Biochemist: The target is an IS1 family transposase from Deinococcus, possibly just one domain of it. Its sequence is: MSTPAPAALVLECDEVCTCVTRHTRLLWIWLAMDRHSRRIVGCFMGARDEVSAFGVWESLPARYLDARCHTDGLAEYTSVVCGGLHVIGGTQHIERFNATLRLRVAHLVRRSLSFSRKQAHLELLIWMFIHRDNASLR

The binder is a nanobody, starting from: DVQLVESGGGVVQPGGSLRLSCVASGYTVSDYSHGWYRQAPGKEREKVAHINTRGGTIYADSAKGRFTISRDESKNTVYLQMNSLRPEDTAAYYCRAADSETDSFYWGQGTLVTVSS

The predicted pose of the binder on its target:
Amino acid sequence: MSTPAPAALVLECDEVCTCVTRHTRLLWIWLAMDRHSRRIVGCFMGARDEVSAFGVWESLPARYLDARCHTDGLAEYTSVVCGGLHVIGGTQHIERFNATLRLRVAHLVRRSLSFSRKQAHLELLIWMFIHRDNASLR
Amino acid sequence: DVQLVESGGGVVQPGGSLRLSCVASGYTVSDYSHGWYRQAPGKEREKVAHINTRGGTIYADSAKGRFTISRDESKNTVYLQMNSLRPEDTAAYYCRAADSETDSFYWGQGTLVTVSS
């Protein structure tokens, strides 16, 4: 019986809607998390579409392109990103991160009266949150 | 030592077809994943198609149903078959290889595709 190499990489992938974006300017945050380290290793912000799925894939370090990817199975384009290395379920870690991120985004939007004029600023703040969160993991 | 050389670009009428080739040297083509990217003048580079080491494929919406990525291990080559070409497909097309062992990306020099009447 063969087993995966001990260093095999595993991703959890999910997308989260900001929920406070105007209906014509809905922002989806696409994330890929290294399951072991809990670090966010890929991110793209855009629509809920295949272009965004490719955006996440393009954001990944090369070592993750053959990684096994876990999703909740609700998004057709997450299986497109995974290209046959897709497993449904086992996404509790990224879901927990998304819950925290959603609360943080709501806080940021509350401090900005004109959310739609500040979309680029919001994207920057989300990136800063992700980098700060990754830096806190040891 | 790793090199990728694209060829097969050219000028073609709308609705026409081209097959791009990406000849790999310095590694076995099935050991790396590969992608085709394109960049039109003044625009950001965008992914067109990807093939993983297990043969799974992924396509951009703009390419789905018209383009096919494949590989031929006997020729150590990755292909992009482009059918039903449109003027908006005009771009420089680049092959990229990804080595997961060294976390490295390798790019070819590109081949130009022009779709015009």
């Amino acid at each position: 019986m063969s087993t995966p190499a001990p260093a095999a990489l595993v991703l959890e992938c999910d997308e989260v809607c900001t929920c406070v974006t105007r209906h014509t300017r809905l922002l989806w945050i696409w994330l890929a998390m290294d399951r072991h380290s809990r670090r966010i290793v890929g991110c793209f912000m855009g629509a809920r579409d295949e272009v965004s799925a490719f955006g996440v894939w393009e954001s990944l370090p090369a070592r993750y392109l053959d990684a096994r990817c876990h999703t909740d199975g609700l998004a057709e384009y997450t299986s497109v990103v995974c290209g046959g290395l897709h497993v449904i379920g086992g996404t509790q870690h990224i879901e927990r991160f998304n819950a925290t991120l959603r609360l943080r985004v709501a806080h940021l939007v509350r401090r900005s009266l004109s959310f739609s004029r500040k979309q680029a600023h919001l994207e920057l703040l989300i990136w800063m949150f992700i980098h700060r969160d990754n830096a806190s993991l040891r | 030592d790793v090199q990728l050389v694209e060829s097969g670009g050219g000028v073609v009428q709308p609705g026409g077809s081209l097959r791009l080739s990406c000849v790999a040297s310095g590694y076995t083509v099935s050991d790396y994943s590969h992608g085709w990217y394109r960049q039109a003048p003044g625009k950001e580079r965008e992914k067109v198609a990807h093939i993983n080491t297990r043969g799974g494929t992924i396509y951009a919406d703009s390419a789905k149903g018209r383009f096919t990525i494949s590989r031929d291990e006997s020729k150590n080559t990755v292909y992009l078959q482009m059918n039903s070409l449109r003027p908006e497909d005009t771009a420089a097309y680049y092959c990229r290889a990804a080595d997961s062992e060294t976390d490295s990306f390798y790019w070819g020099q590109g081949t130009l595709v022009t779709v015009s009447s």

Where does it sit?

Structural biologist: Every structure and outcome here is a computational prediction, with no assay behind it. The site spans helices and loops, roughly from target Glu50 to Leu85. The nanobody's framework lies against target Phe54, Trp57 and Glu58, its CDR2 loop reaches Asp66, Val80 and Val81, and its CDR3 loop meets Glu58, Ala62, Arg63 and Leu65. Each new design is compared with the incumbent, the best so far.

Biochemist: Would you expect binder Arg54 to Phe to help it engage the target?

Structural biologist: No, it should hinder engagement. This CDR2 arginine only grazes target Asp66 and Leu85, yet with phenylalanine the binder has no reliable placement. Losing a positive charge near Asp66 may matter, but such faint contacts explain little.

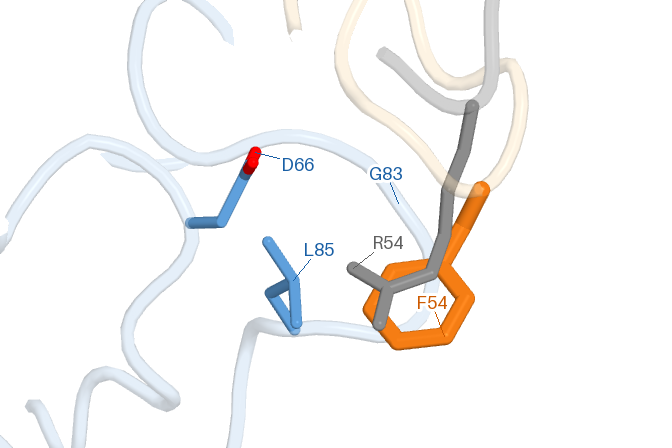
Binder Arg54 to Phe near target Asp66, Gly83 and Leu85, with the old side chain gray, the new one orange and target residues blue. Each close-up shows one of several predicted models, with close polar atoms joined by dashes; only those that persist from model to model count as bonds in the text.

Biochemist: Binder Asp103 to Tyr: keep or toss, binding-wise?

Structural biologist: Toss; predicted binding worsens. Asp103, in CDR3, forms a salt bridge with target Arg63, rests against it, and hydrogen-bonds to the backbone of Ala62 and Arg63. A bulky, neutral ring probably cannot reproduce that arrangement, and no convincing pose emerges.

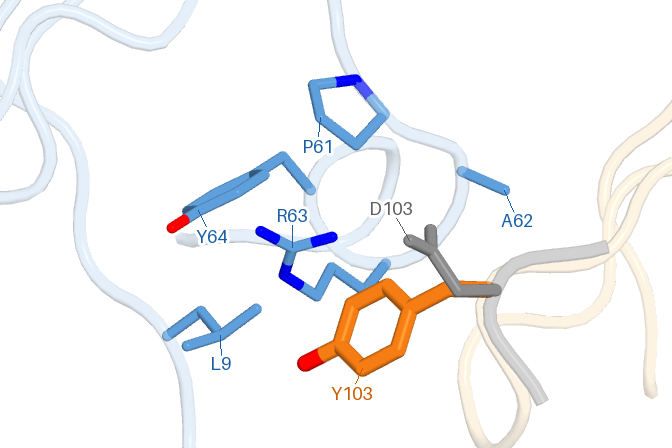
Binder Asp103 to Tyr, overlaid on the earlier pose, with target Pro61, Ala62, Arg63 and Tyr64.

Biochemist: Is the design with Asp103 to Gln a better binder than the incumbent?

Structural biologist: No, it is predicted to be poorer, and its position on the target is uncertain. Glutamine can still hydrogen-bond, but it is longer and uncharged, which suggests that polarity alone does not satisfy target Arg63 and the neighboring backbone.

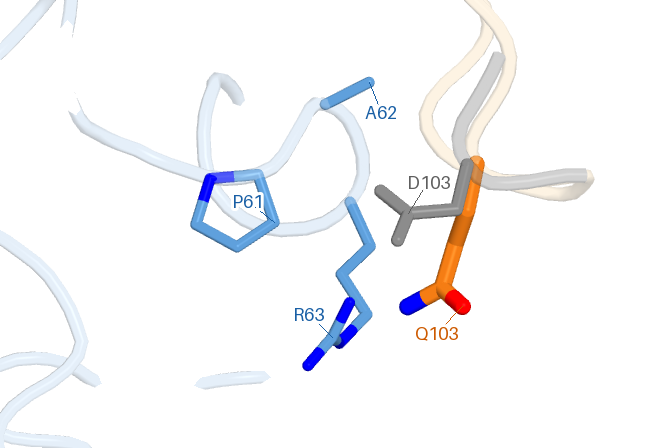
Binder Asp103 to Gln, overlaid on the earlier pose, with target Pro61, Ala62 and Arg63.

Biochemist: Would Asp103 to Thr help the binder engage?

Structural biologist: No, engagement should suffer, and again the binder finds no dependable pose. Threonine is closer to aspartate in size, so excess bulk is an unlikely cause. All three replacements remove the carboxylate that pairs with target Arg63, the likeliest common explanation.

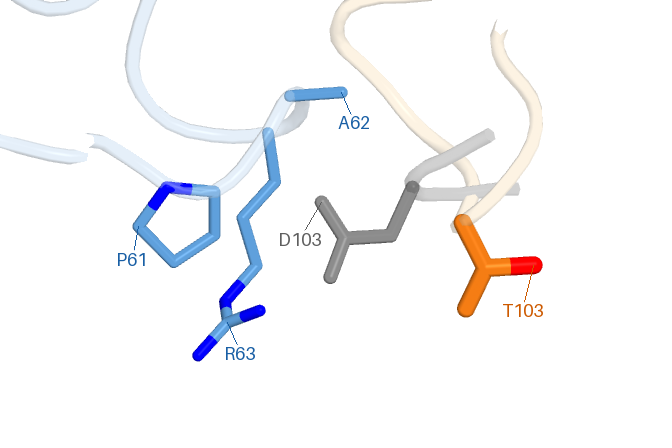
Binder Asp103 to Thr, overlaid on the earlier pose, with target Pro61, Ala62 and Arg63.

Biochemist: Keep or toss binder Ile58 to Trp?

Structural biologist: Toss; modelled binding worsens. Ile58, in CDR2, makes hydrophobic contact with target Val80 and Val81. Tryptophan is hydrophobic too, but its double ring may be too large for this spot. There is no trustworthy pose to confirm that.

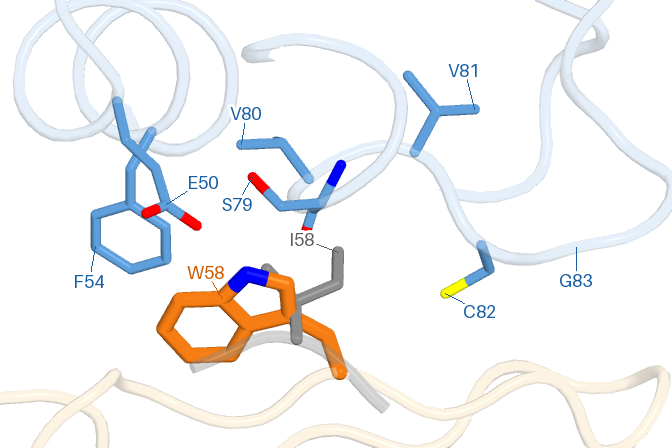
Binder Ile58 to Trp, with target Phe54 and the stretch from Ser79 to Gly83.

Biochemist: Does Arg96 to Ser make a better binder than the incumbent?

Structural biologist: No, a poorer one is expected. Arg96, in CDR3, forms a salt bridge with target Glu58. Serine has neither the charge nor the reach for that, which may be why this design cannot be placed with confidence.

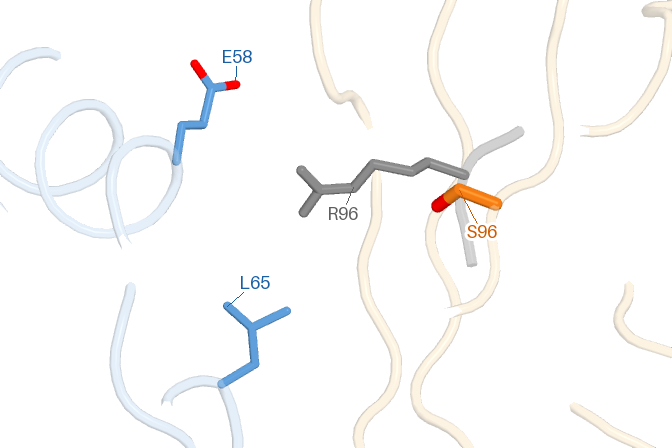
Binder Arg96 to Ser, with target Glu58 and Leu65.

Biochemist: Would you expect binder Asp99 to Tyr to help?

Structural biologist: No, it should hinder engagement. This CDR3 aspartate merely brushes target Ala62, yet the tyrosine design has no clear binding pose. The contacts do not account for the loss.

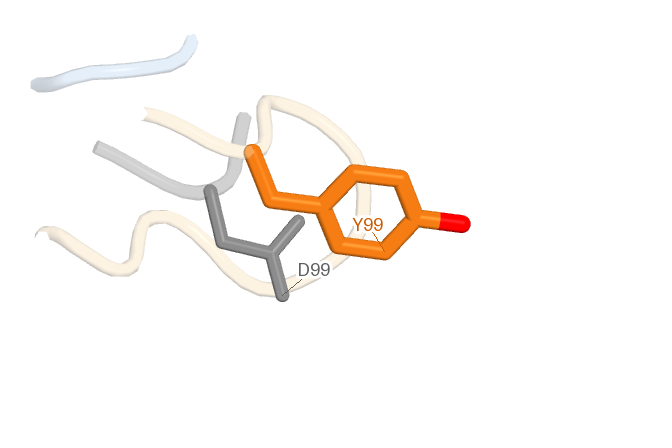
Binder Asp99 to Tyr, with no target residue near enough to draw.

Biochemist: Binder Ile58 to Leu: keep or toss?

Structural biologist: Toss; computed binding worsens, and the starting design remains the incumbent. Leucine matches isoleucine in size but branches farther from the backbone. That shape may sit less well against target Val80 and Val81, though the pose is too uncertain to tell.

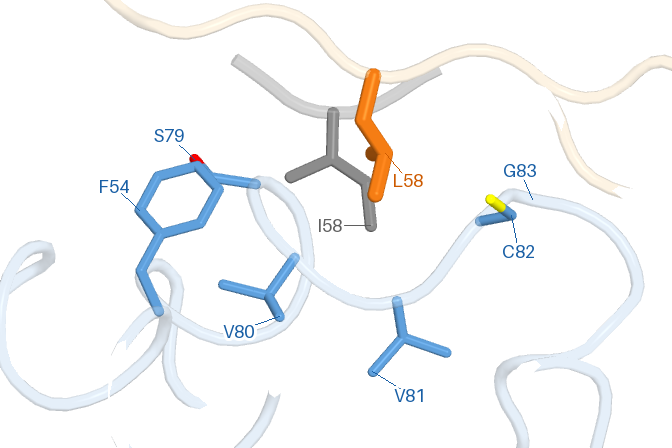
Binder Ile58 to Leu, with target Phe54 and the stretch from Ser79 to Gly83.

Biochemist: Is the Ser33 to Asn version a better binder than the incumbent?

Structural biologist: Yes, it is predicted to be better. Ser33, in CDR1, hardly reaches target Leu65 and Asp66. Asparagine lies against Leu65 and hydrogen-bonds to Asp66, so its extra length and amide seem to bridge the gap. Elsewhere, binder Asn52 gains contact with target Cys82, and binder Lys64 hydrogen-bonds to target Ser79. This design becomes the incumbent.

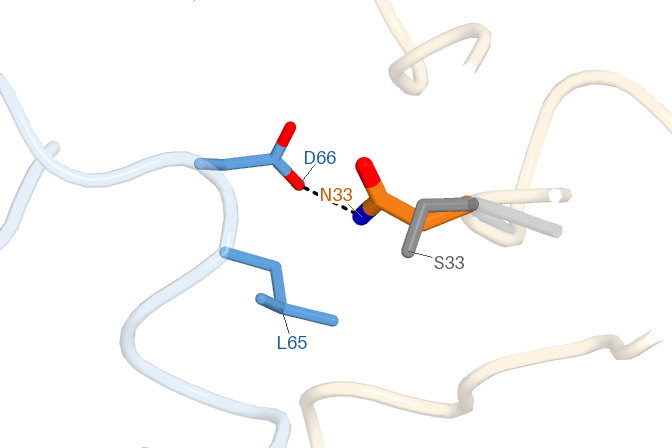
Binder Ser33 to Asn, with target Leu65 and Asp66.

Biochemist: With Asn33 in place, would Ile58 to Ala help the binder engage?

Structural biologist: Yes, it should help greatly. In the incumbent, Ile58 touches target Ser79, Val80, Val81 and Cys82, whereas alanine keeps only Val80 and Cys82. However, binder Thr57 gains a backbone-to-backbone hydrogen bond with target Gly83, binder His50 meets target Cys82, and binder Lys64 moves its hydrogen bond from target Ser79 to Thr78. My inference is that a small side chain lets CDR2 settle closer to the target loop. Ala58 joins Asn33 in the incumbent.

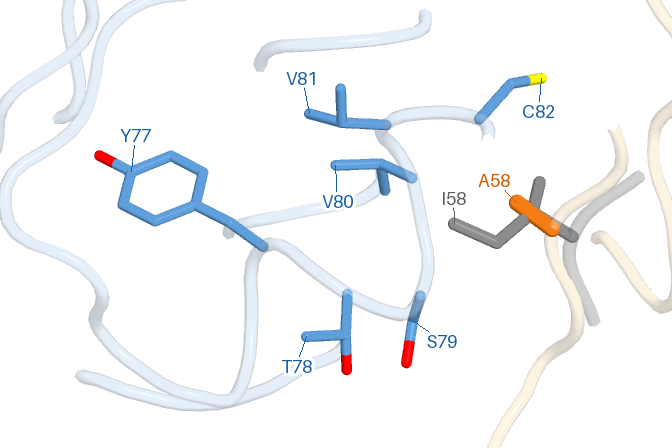
Binder Ile58 to Ala, with the target stretch from Tyr77 to Cys82.

Biochemist: Binder Arg54 to Phe on this new background: keep or toss?

Structural biologist: Toss; predicted binding worsens sharply. Arg54 still only skims target Asp66 and Leu85, and phenylalanine again leaves no credible pose. The contacts cannot explain so large a drop, but a residue that touches little is evidently not always free to change.

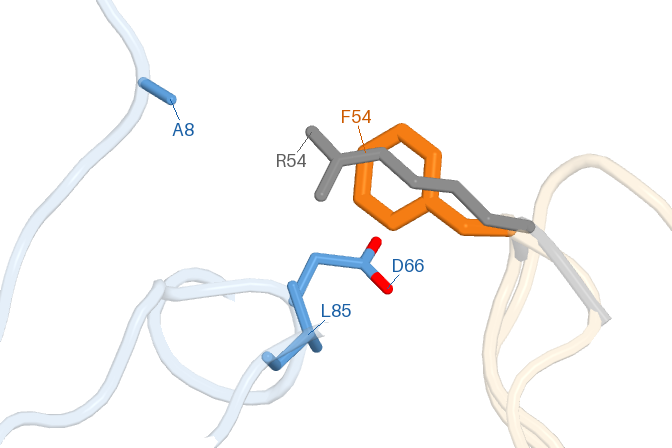
Binder Arg54 to Phe, overlaid on the earlier pose, with target Ala8, Asp66 and Leu85.

Biochemist: Does binder Arg96 to Leu improve on the incumbent?

Structural biologist: No, it is modelled as a poorer binder. The salt bridge to target Glu58 disappears, and leucine makes no lasting target contact in return. As with serine, the missing positive charge is the probable cause.

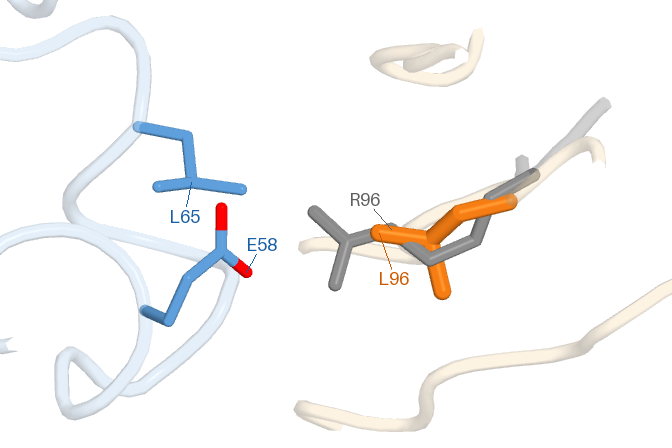
Binder Arg96 to Leu, with target Glu58 and Leu65.

Biochemist: Would you expect binder Ala58 to Leu to aid engagement?

Structural biologist: No, it should hinder it. Leucine adds target Val81 to alanine's contacts with Val80 and Cys82, but the backbone bond between binder Thr57 and target Gly83 is lost. So are binder His50's contact with target Cys82 and a salt bridge from binder Lys47 to target Glu58. The bigger side chain seems to prop the surfaces apart.

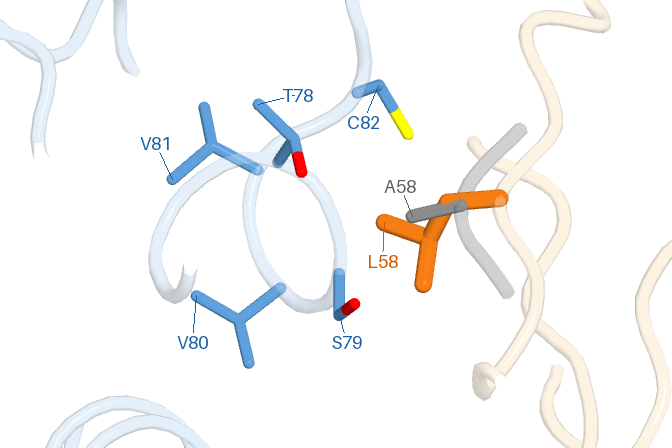
Binder Ala58 to Leu, with the target stretch from Thr78 to Cys82.

Biochemist: Keep or toss binder Asn52 to Thr?

Structural biologist: Toss; computed binding is far worse. Asn52, in CDR2, rests on target Cys82, while threonine meets Ser79 instead, in a shifted pose. Binder His50 and Ala58 both lose target Cys82, and binder Thr57 loses its bond to target Gly83. Threonine branches right beside the backbone, which may spoil the close fit here.

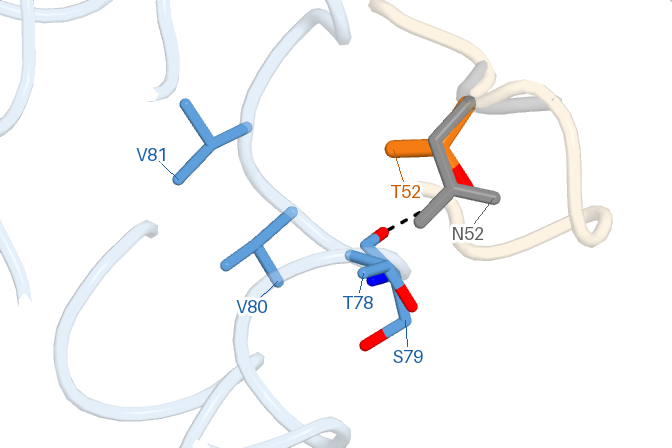
Binder Asn52 to Thr, with the old binder overlaid on the new pose, beside target Thr78, Ser79, Val80 and Val81.

Biochemist: Is the Arg96 to Lys version a better binder than the incumbent?

Structural biologist: Yes, it is predicted to be better, so Lys96 is kept. Both side chains form the salt bridge with target Glu58, consistent with a need for positive charge. The contacts do not show why lysine does better.

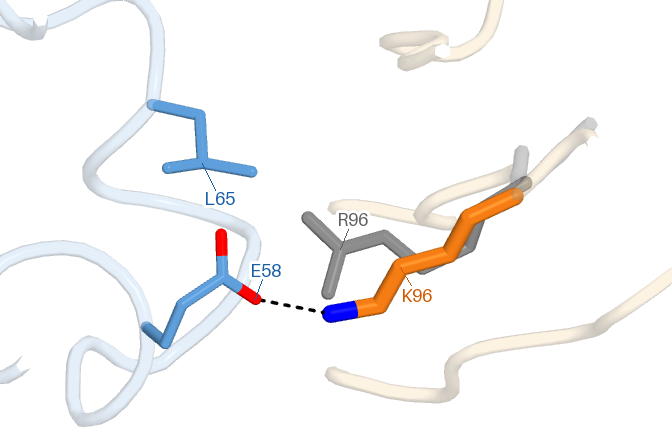
Binder Arg96 to Lys, with target Glu58 and Leu65.

Biochemist: Which design is best overall?

Structural biologist: The one combining Ser33 to Asn, Ile58 to Ala and Arg96 to Lys. It is predicted to bind far better than the start, with moderate confidence in its interface. Its sequence is: DVQLVESGGGVVQPGGSLRLSCVASGYTVSDYNHGWYRQAPGKEREKVAHINTRGGTAYADSAKGRFTISRDESKNTVYLQMNSLRPEDTAAYYCKAADSETDSFYWGQGTLVTVSS

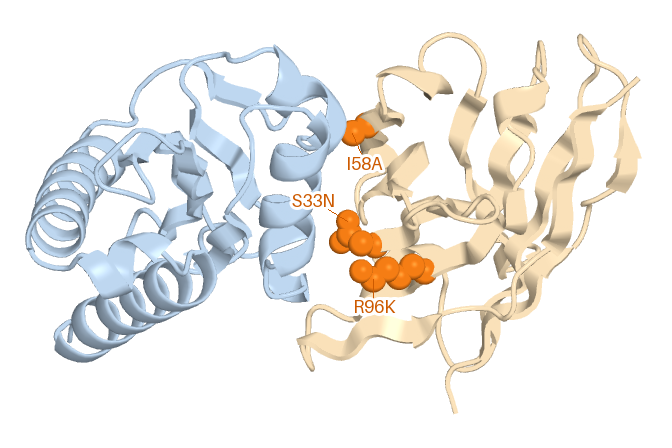
The final complex, with the target pale blue, the binder pale orange and the substituted side chains as orange spheres.

Biochemist: So what does this target want from a binder?

Structural biologist: The predictions favor matched charges in CDR3: Asp103 against target Arg63, and a positive residue at 96, preferably lysine, against target Glu58. In CDR1 they favor Asn33, whose amide reaches target Asp66. In CDR2 they favor a small residue at 58 alongside Asn52, so that the binder lies close to target Cys82 and bonds to the backbone of Gly83. The framework contributes too, with binder Tyr37 and Lys47 on target Glu58 and binder Ala60 on target Phe54, although no substitution tests those positions.

The predictions argue against neutral residues at binder positions 96 and 103, bulk at 58, threonine at 52, and aromatic replacements for Arg54 or Asp99, however little those two appear to touch.